Nanobody mutations against the putative acetyltransferase YdaF

The target was the putative ribosomal N-acetyltransferase YdaF from Gammaproteobacteria.

Target sequence: MSVEISLLSVSDVTELLAFELENRGWFEQFVEPRGDDFYTPDSVKAQILEFLLLHRCGEMYPMLIRDQHGNICGRINIHRINREKKSGELGYRVGQSFVSKGIASQAVEKFMAFLASESALDSVTAYVLTGNTGSEKVLQKNGFNKVDNIINYSSLHGELRDAVKYVRGLI

Starting nanobody, numbered sequentially along its chain: QVQLQESGGGLVEAGGSLRLSCLGSGLLSKFAVSGWFRQAPGKEREFVASIIVKGGRTNYADSVKGRFTISRDNAKNTVYLQMSSLKPEDTAVYYCAGLTENGEVVWGQGTQVTVSS

Folding the sequences together gives this model.
Amino acid sequence: MSVEISLLSVSDVTELLAFELENRGWFEQFVEPRGDDFYTPDSVKAQILEFLLLHRCGEMYPMLIRDQHGNICGRINIHRINREKKSGELGYRVGQSFVSKGIASQAVEKFMAFLASESALDSVTAYVLTGNTGSEKVLQKNGFNKVDNIINYSSLHGELRDAVKYVRGLI
Amino acid sequence: QVQLQESGGGLVEAGGSLRLSCLGSGLLSKFAVSGWFRQAPGKEREFVASIIVKGGRTNYADSVKGRFTISRDNAKNTVYLQMSSLKPEDTAVYYCAGLTENGEVVWGQGTQVTVSS
């Protein structure tokens, strides 16, 4: 199975909404819920437009992951770009039916290659909540190194959660 | 054809406040997203804040979160940036911008904000 990575587009609203709805329960196991208001065409479109403004201004790379048939498998992005340090923060999510099929690892691999050739970034950071061993393995396979433990990084289901900070160079 | 004009810049002491205004020659509701950006001397232009026209959702750069507020007034056809607890590091030319649904970005001419220590 091969993957392709492409920039988010307003033409993706309907398909992206369906993907997010279909995987809502799965994602909410690992990230704070977005709330019911997000799951409408208007809210998804608003997010796409916001991300495209950020992209046009050099602040974000908001990408989709698609399989060989063109189906959305997930999302992968760089945000929180620091131009002085030439660094950005990686985030991704993969649909439940695509887990453990190498999709996340391939997407991260292709994205790192894309960033190395098409961006001014020198390094990429990522944060993984403690206990998410799948994401840690994906990052480790892609040359990320553990550099810190962050206490009370975020809230999940009313409980503060720790995270592990990872870093990878692009040069 | 919408044109954007910023105003409200000036010299202010650290810890002070300013409100920037962005007036459109056409309806600002024609933008899908409105935003503020800034450029300090010798640096690249950076994102400050954005507001989605439909629904009013806002977003902020980490460096200004909790100190700056973006808002809209449709009756006055104006987007605002309320700045408080200003720091010398906030010194920059501030630009208003809008993204049309066609994917085009429209920029204003910029207004200078200078924060003295």

All structures and outcomes here were predicted by computation, not measured in an experiment.

1. The first design combined I52A and R57V in CDR2, and its predicted affinity was far higher than the starting nanobody's. Binder Arg57 had made no lasting contact, whereas valine rested against target Asp42 and Ala46. The shortened residue 52 still reached target Ala46, and the framework traded some contacts for others. Smaller side chains may have let CDR2 settle against this helix, though neither mutation was tested alone. Both were carried forward.

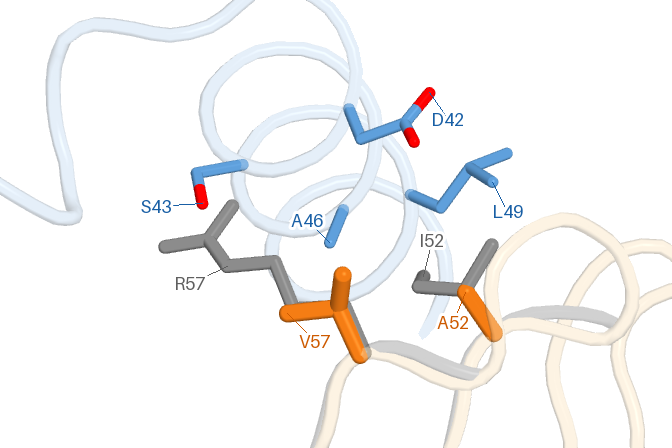
R57V and I52A near target Asp42 and Ala46, with the old binder laid onto the new pose, old side chains gray, new ones orange and target residues blue. In every panel, a dashed line is a polar contact in that particular model; a bond that most other predictions lack is treated as absent in the text.

2. Adding S50R, A97S and L99F had a large negative predicted effect. In the best design so far, binder Leu99 lay against target Leu52 and Leu53, while binder Ser50 and Ala97 grazed target Glu50 and Leu53, respectively. The variant could not be placed reliably, so its contacts were unknown. Every replacement was larger, which suggested crowding.

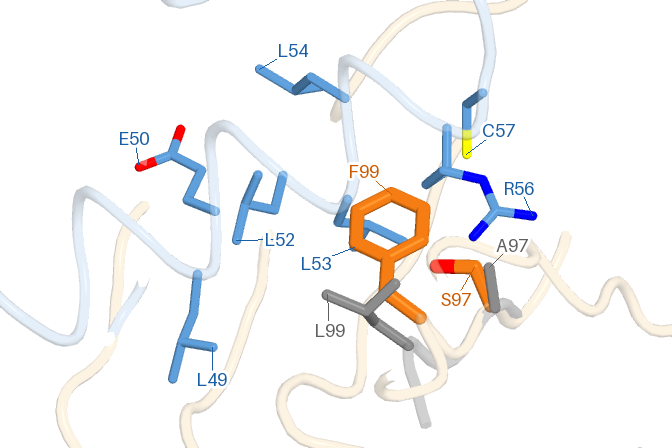
L99F and A97S laid onto the earlier design's pose, near target Leu52, Leu53 and Arg56.

3. With V33I and V57T, the nanobody was predicted to bind much more weakly. Isoleucine in CDR1 kept valine's contacts with target Leu49 and Leu53 and also reached Glu50. Binder Thr57 stayed on target Ala46 but lost Asp42, and binder Phe37 lost target Glu59. Extra bulk at 33 or a polar group at 57 could have been responsible.

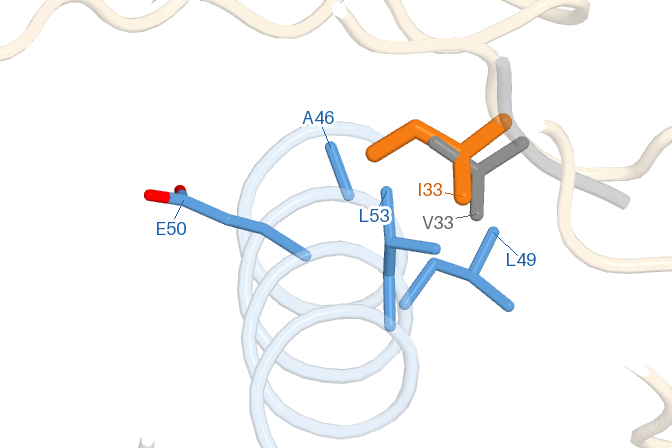
V33I beside target Leu49, Glu50 and Leu53.

4. Predicted affinity was lower with A32S and V57L. Binder Ala32 had sat against target Leu49, which the more polar serine only brushed. Leucine at 57 retained target Asp42 and Ala46, but binder Ala52 came off target Ala46 and binder Val105 off target Leu53. Poorer nonpolar packing was a plausible cause, attributable to either mutation.

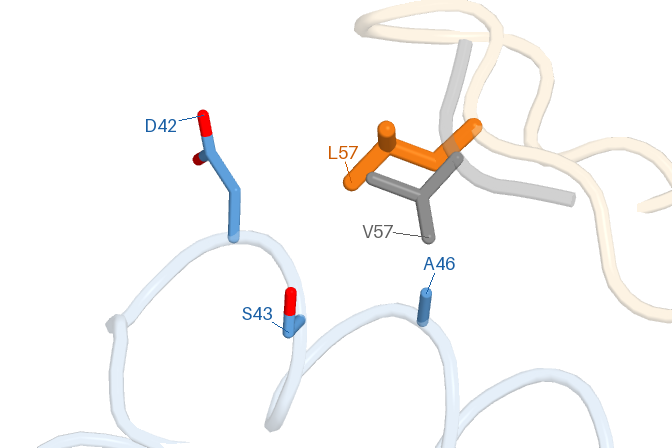
V57L beside target Asp42, Ser43 and Ala46.

5. The predicted effect of A52G with G103Y was strongly negative. Glycine at 52 gave up alanine's contact with target Ala46. Tyrosine in CDR3 kept the backbone hydrogen bond to target Arg56 and added packing against target Val10 and Leu52. In the framework, however, Phe37 and Arg45 both lost target Glu59, and Arg45 lost its hydrogen bond to the backbone of target Cys57. The new aromatic contacts apparently did not offset these losses.

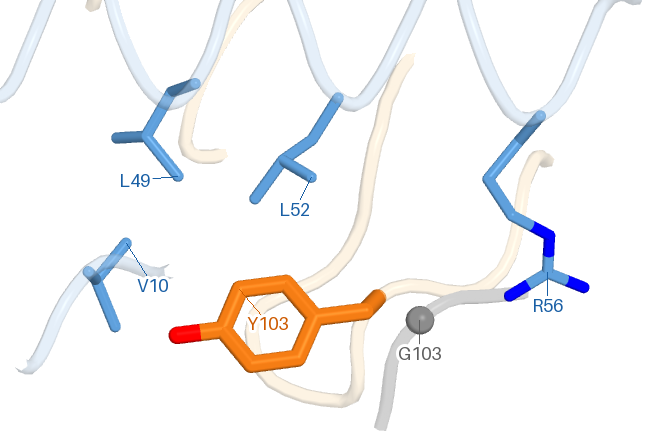
G103Y with target Val10, Leu52 and Arg56.

6. A design carrying G55R, G103N and V105E had far lower predicted affinity. Previously, binder Gly55 had skimmed target Asp42, Gly103 had bonded through its backbone to target Arg56, and Val105 had nestled against target Leu53, Arg56 and Cys57. No dependable arrangement emerged for the variant. Burying a charge in valine's place may have been costly, as might replacing either glycine.

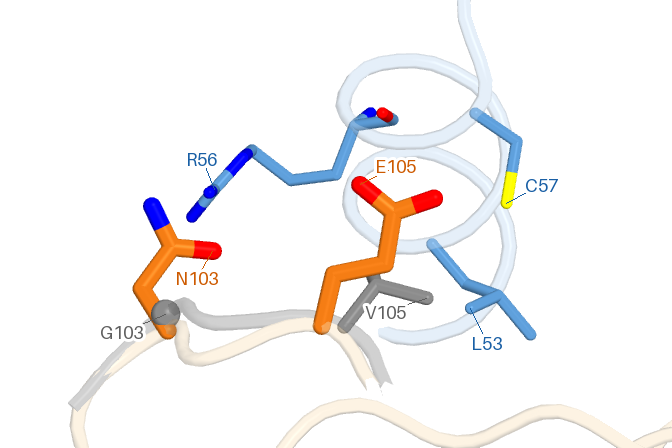
V105E and G103N laid onto the earlier design's pose, near target Leu53, Arg56 and Cys57.

7. The single CDR1 mutation S34I had a positive predicted effect and was carried forward. Neither serine nor isoleucine touched the target consistently, so the contacts did not explain the gain. An indirect effect on the nanobody's own packing was one possibility.

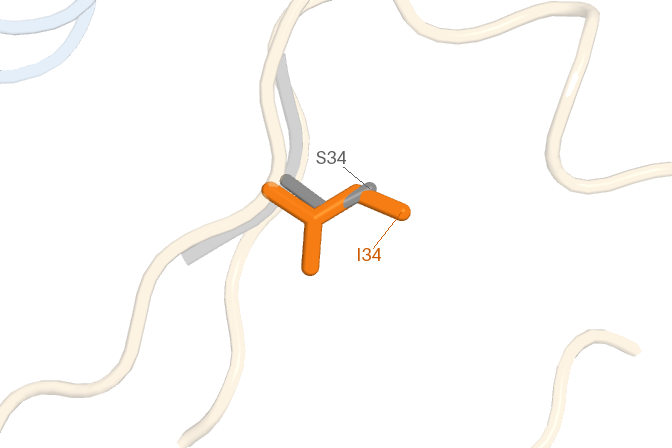
S34I, with no target residue close enough to be drawn.

8. Pairing V33L with A52G gave a design predicted to bind far more weakly than the best design so far, now design 7. Binder Val33 had covered target Leu49 and Leu53, and binder Ala52 had met target Ala46. The variant's placement was too uncertain to interpret, although enlarging one side chain and removing the other may have spoiled the fit along the helix.

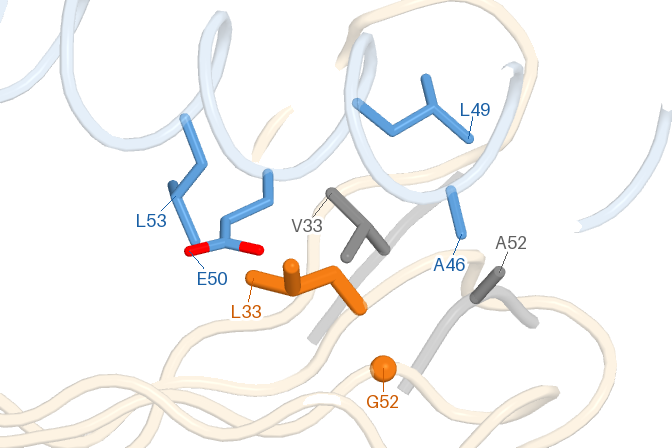
V33L and A52G with target Ala46, Leu49 and Leu53.

9. With K30T, A32L and K54E, the nanobody was predicted to bind more tightly. Binder Lys54 had lacked a stable partner, but glutamate formed a salt bridge with target Lys45. Leucine at 32 met target Leu49, as alanine had, with more nonpolar surface to offer. Residue 30 made no persistent contact in either form. Charge pairing and fuller packing were both plausible contributors, and all three mutations were kept.

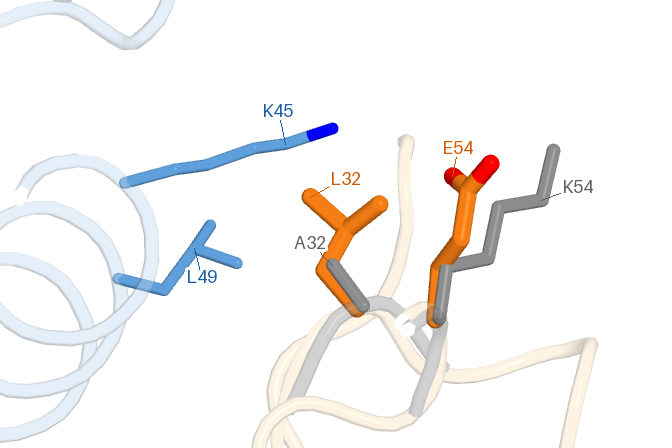
A32L and K54E beside target Lys45 and Leu49.

10. Against design 9, the combination of I34Y, N59W and G103K had much lower predicted affinity. Binder Asn59 had hydrogen-bonded to target Glu50; tryptophan spread across target Phe38, Ala46, Gln47 and Glu50 without that bond. Residue 34 still only grazed target Leu53, and residue 103 kept its backbone bond to target Arg56. The lost hydrogen bond may have mattered, as may placing lysine near a positively charged arginine.

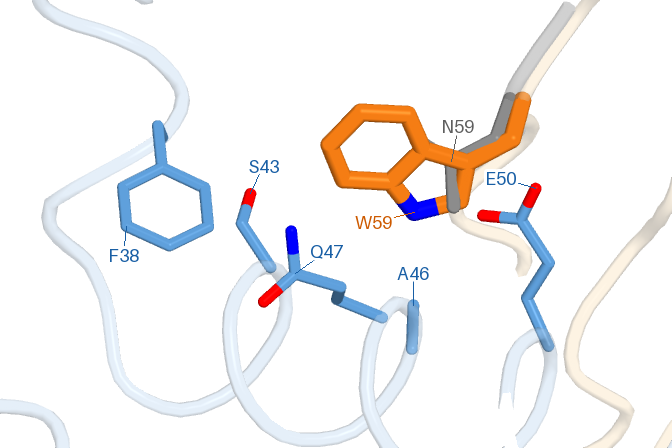
N59W among target Phe38, Ala46, Gln47 and Glu50.

11. V33L and G103A together had a negative predicted effect. Leucine retained valine's contacts with target Leu49 and Leu53, and alanine preserved the backbone bond to target Arg56. Nearby, binder Ala52 lost target Ala46, and binder Leu99 exchanged target Leu52 for Leu49. The added bulk seemed to disturb neighboring contacts.

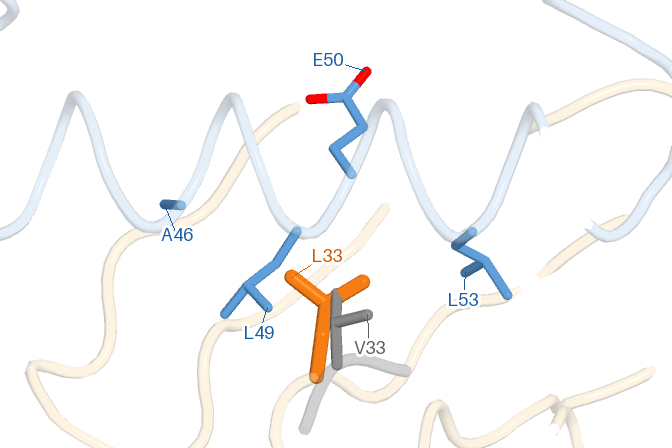
V33L near target Ala46, Leu49 and Leu53.

12. Predicted affinity was far lower after S50F and V105S. Phenylalanine pressed against target Ala46 and Glu50, where serine had only skimmed Glu50, and binder Phe47 lost its own contact with that glutamate. Serine at 105 hardly reached target Leu53 and Arg56 and no longer met Cys57. Either crowding at 50 or the loss of valine's packing could have accounted for the drop.

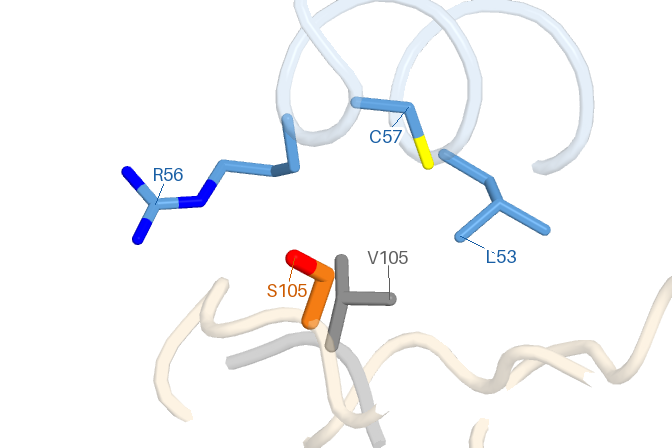
V105S beside target Leu53, Arg56 and Cys57.

13. The design with V33N, A97G and V105I was predicted to bind much more weakly. Binder Asn33 hydrogen-bonded to the backbone of target Leu49 but gave up Leu53, as did binder residues 97 and 99. Isoleucine at 105 kept target Leu53 and Arg56 but lost Cys57. Target Arg56 gained a salt bridge with binder Glu104 while losing binder Leu99. The new polar bonds probably could not replace the nonpolar cover around target Leu53.

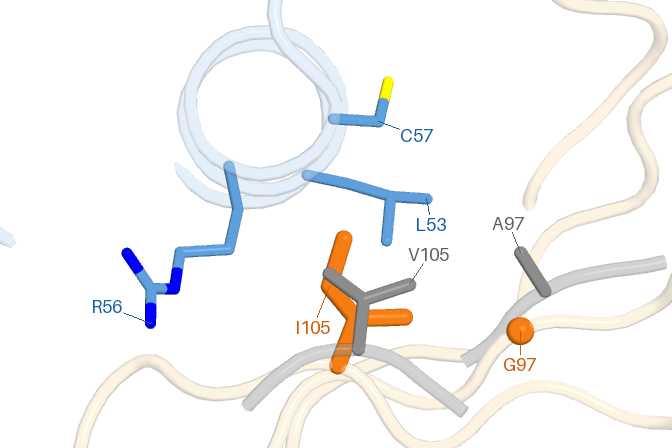
V105I and A97G with target Leu53, Arg56 and Cys57.

14. Introducing L32Y, S50G and E54K had a strongly negative predicted effect. Tyrosine still lay against target Leu49, glycine lost serine's faint contact with target Glu50, and binder Leu99 left target Arg56. Restoring lysine at 54 removed the salt bridge to target Lys45. That agreed with a useful role for the glutamate in design 9, although neither design isolated it.

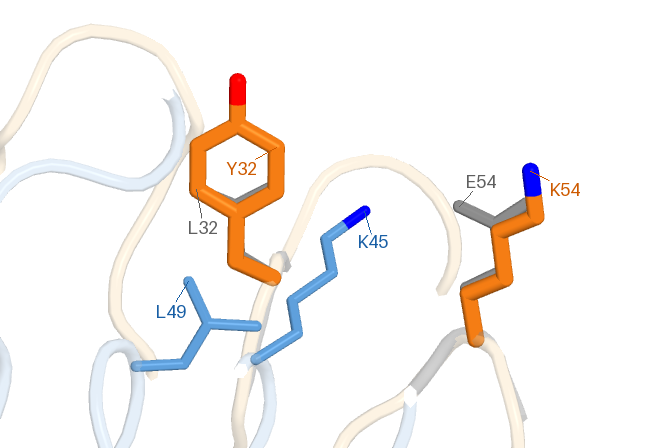
L32Y and E54K beside target Lys45 and Leu49.

15. On its own, V33L gave lower predicted affinity. Leucine kept target Leu49 and Leu53 and added Glu50, but binder Ala52 again lost target Ala46, and binder Leu99 again switched from target Leu52 to Leu49. Binder Arg45 also lost its bond to the backbone of target Cys57. This mutation was thus enough to reproduce the main shifts of design 11, suggesting little spare room around valine.

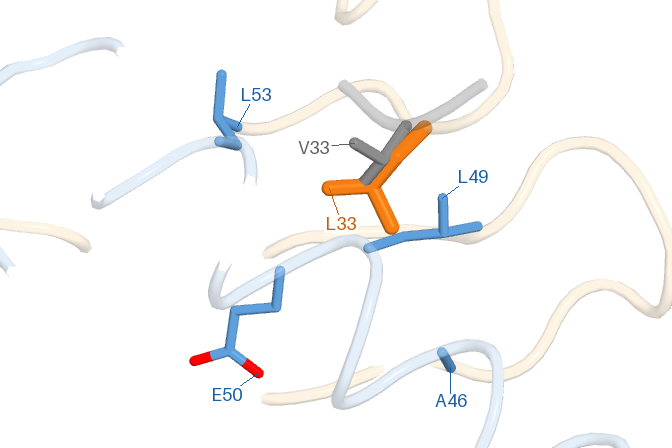
V33L with target Ala46, Leu49, Glu50 and Leu53.

16. With S50F, N59L and G103D, the nanobody was predicted to bind far more weakly. Phenylalanine extended serine's slight contact with target Glu50 into packing against Glu50, Leu53 and Leu54, while binder Phe47 lost target Leu54. Leucine at 59 touched target Ala46 and Glu50 but could not supply asparagine's hydrogen bond. Aspartate at 103 formed a salt bridge with target Arg56 in place of the backbone bond. The lost hydrogen bonds and framework packing may have outweighed these additions.

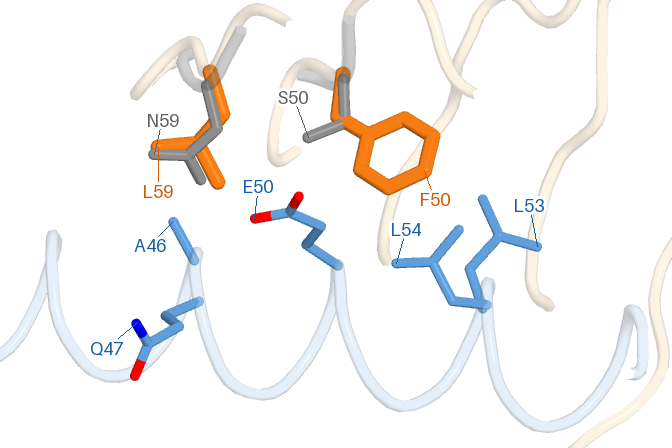
N59L and S50F near target Ala46, Glu50, Leu53 and Leu54.

The best design overall was design 9, which carried K30T, A32L, S34I, I52A, K54E and R57V. Its interface was modelled with confidence, and its predicted affinity was far higher than the starting nanobody's.

Final sequence: QVQLQESGGGLVEAGGSLRLSCLGSGLLSTFLVIGWFRQAPGKEREFVASIAVEGGVTNYADSVKGRFTISRDNAKNTVYLQMSSLKPEDTAVYYCAGLTENGEVVWGQGTQVTVSS

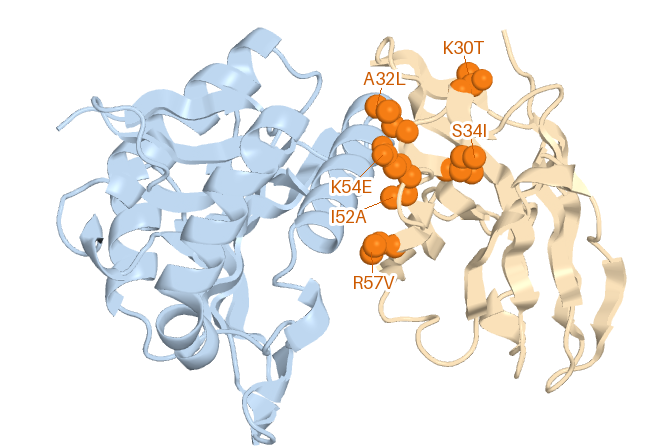
The whole final complex, with the target pale blue, the binder pale orange and side chains that differ from the start as orange spheres.

The predictions favored close nonpolar packing along the target helix bearing Ala46, Leu49, Leu52, Leu53, Leu54 and Cys57. The binder supplied it with compact Ala52 and Val57 at one end, Leu32 and Val33 in the middle, and Leu99, Val105 and framework Phe37, Phe47 and Trp107 toward the other. The favored polar contacts joined binder Glu54 to target Lys45, binder Asn59 to target Glu50, binder Arg45 to target Glu59, and the backbone of binder Gly103 to target Arg56. Isoleucine was preferred to serine at binder position 34, despite little direct contact.

The clearest mutation to avoid was V33L, and no design that replaced this valine improved predicted affinity. Designs with bulky residues at binder position 50, glycine at 52, polar residues at 105, or replacements of Asn59 or Gly103 were also disfavored, though always alongside other mutations. Overall, the predictions favored preserving the fit along the helix over reaching for additional contacts.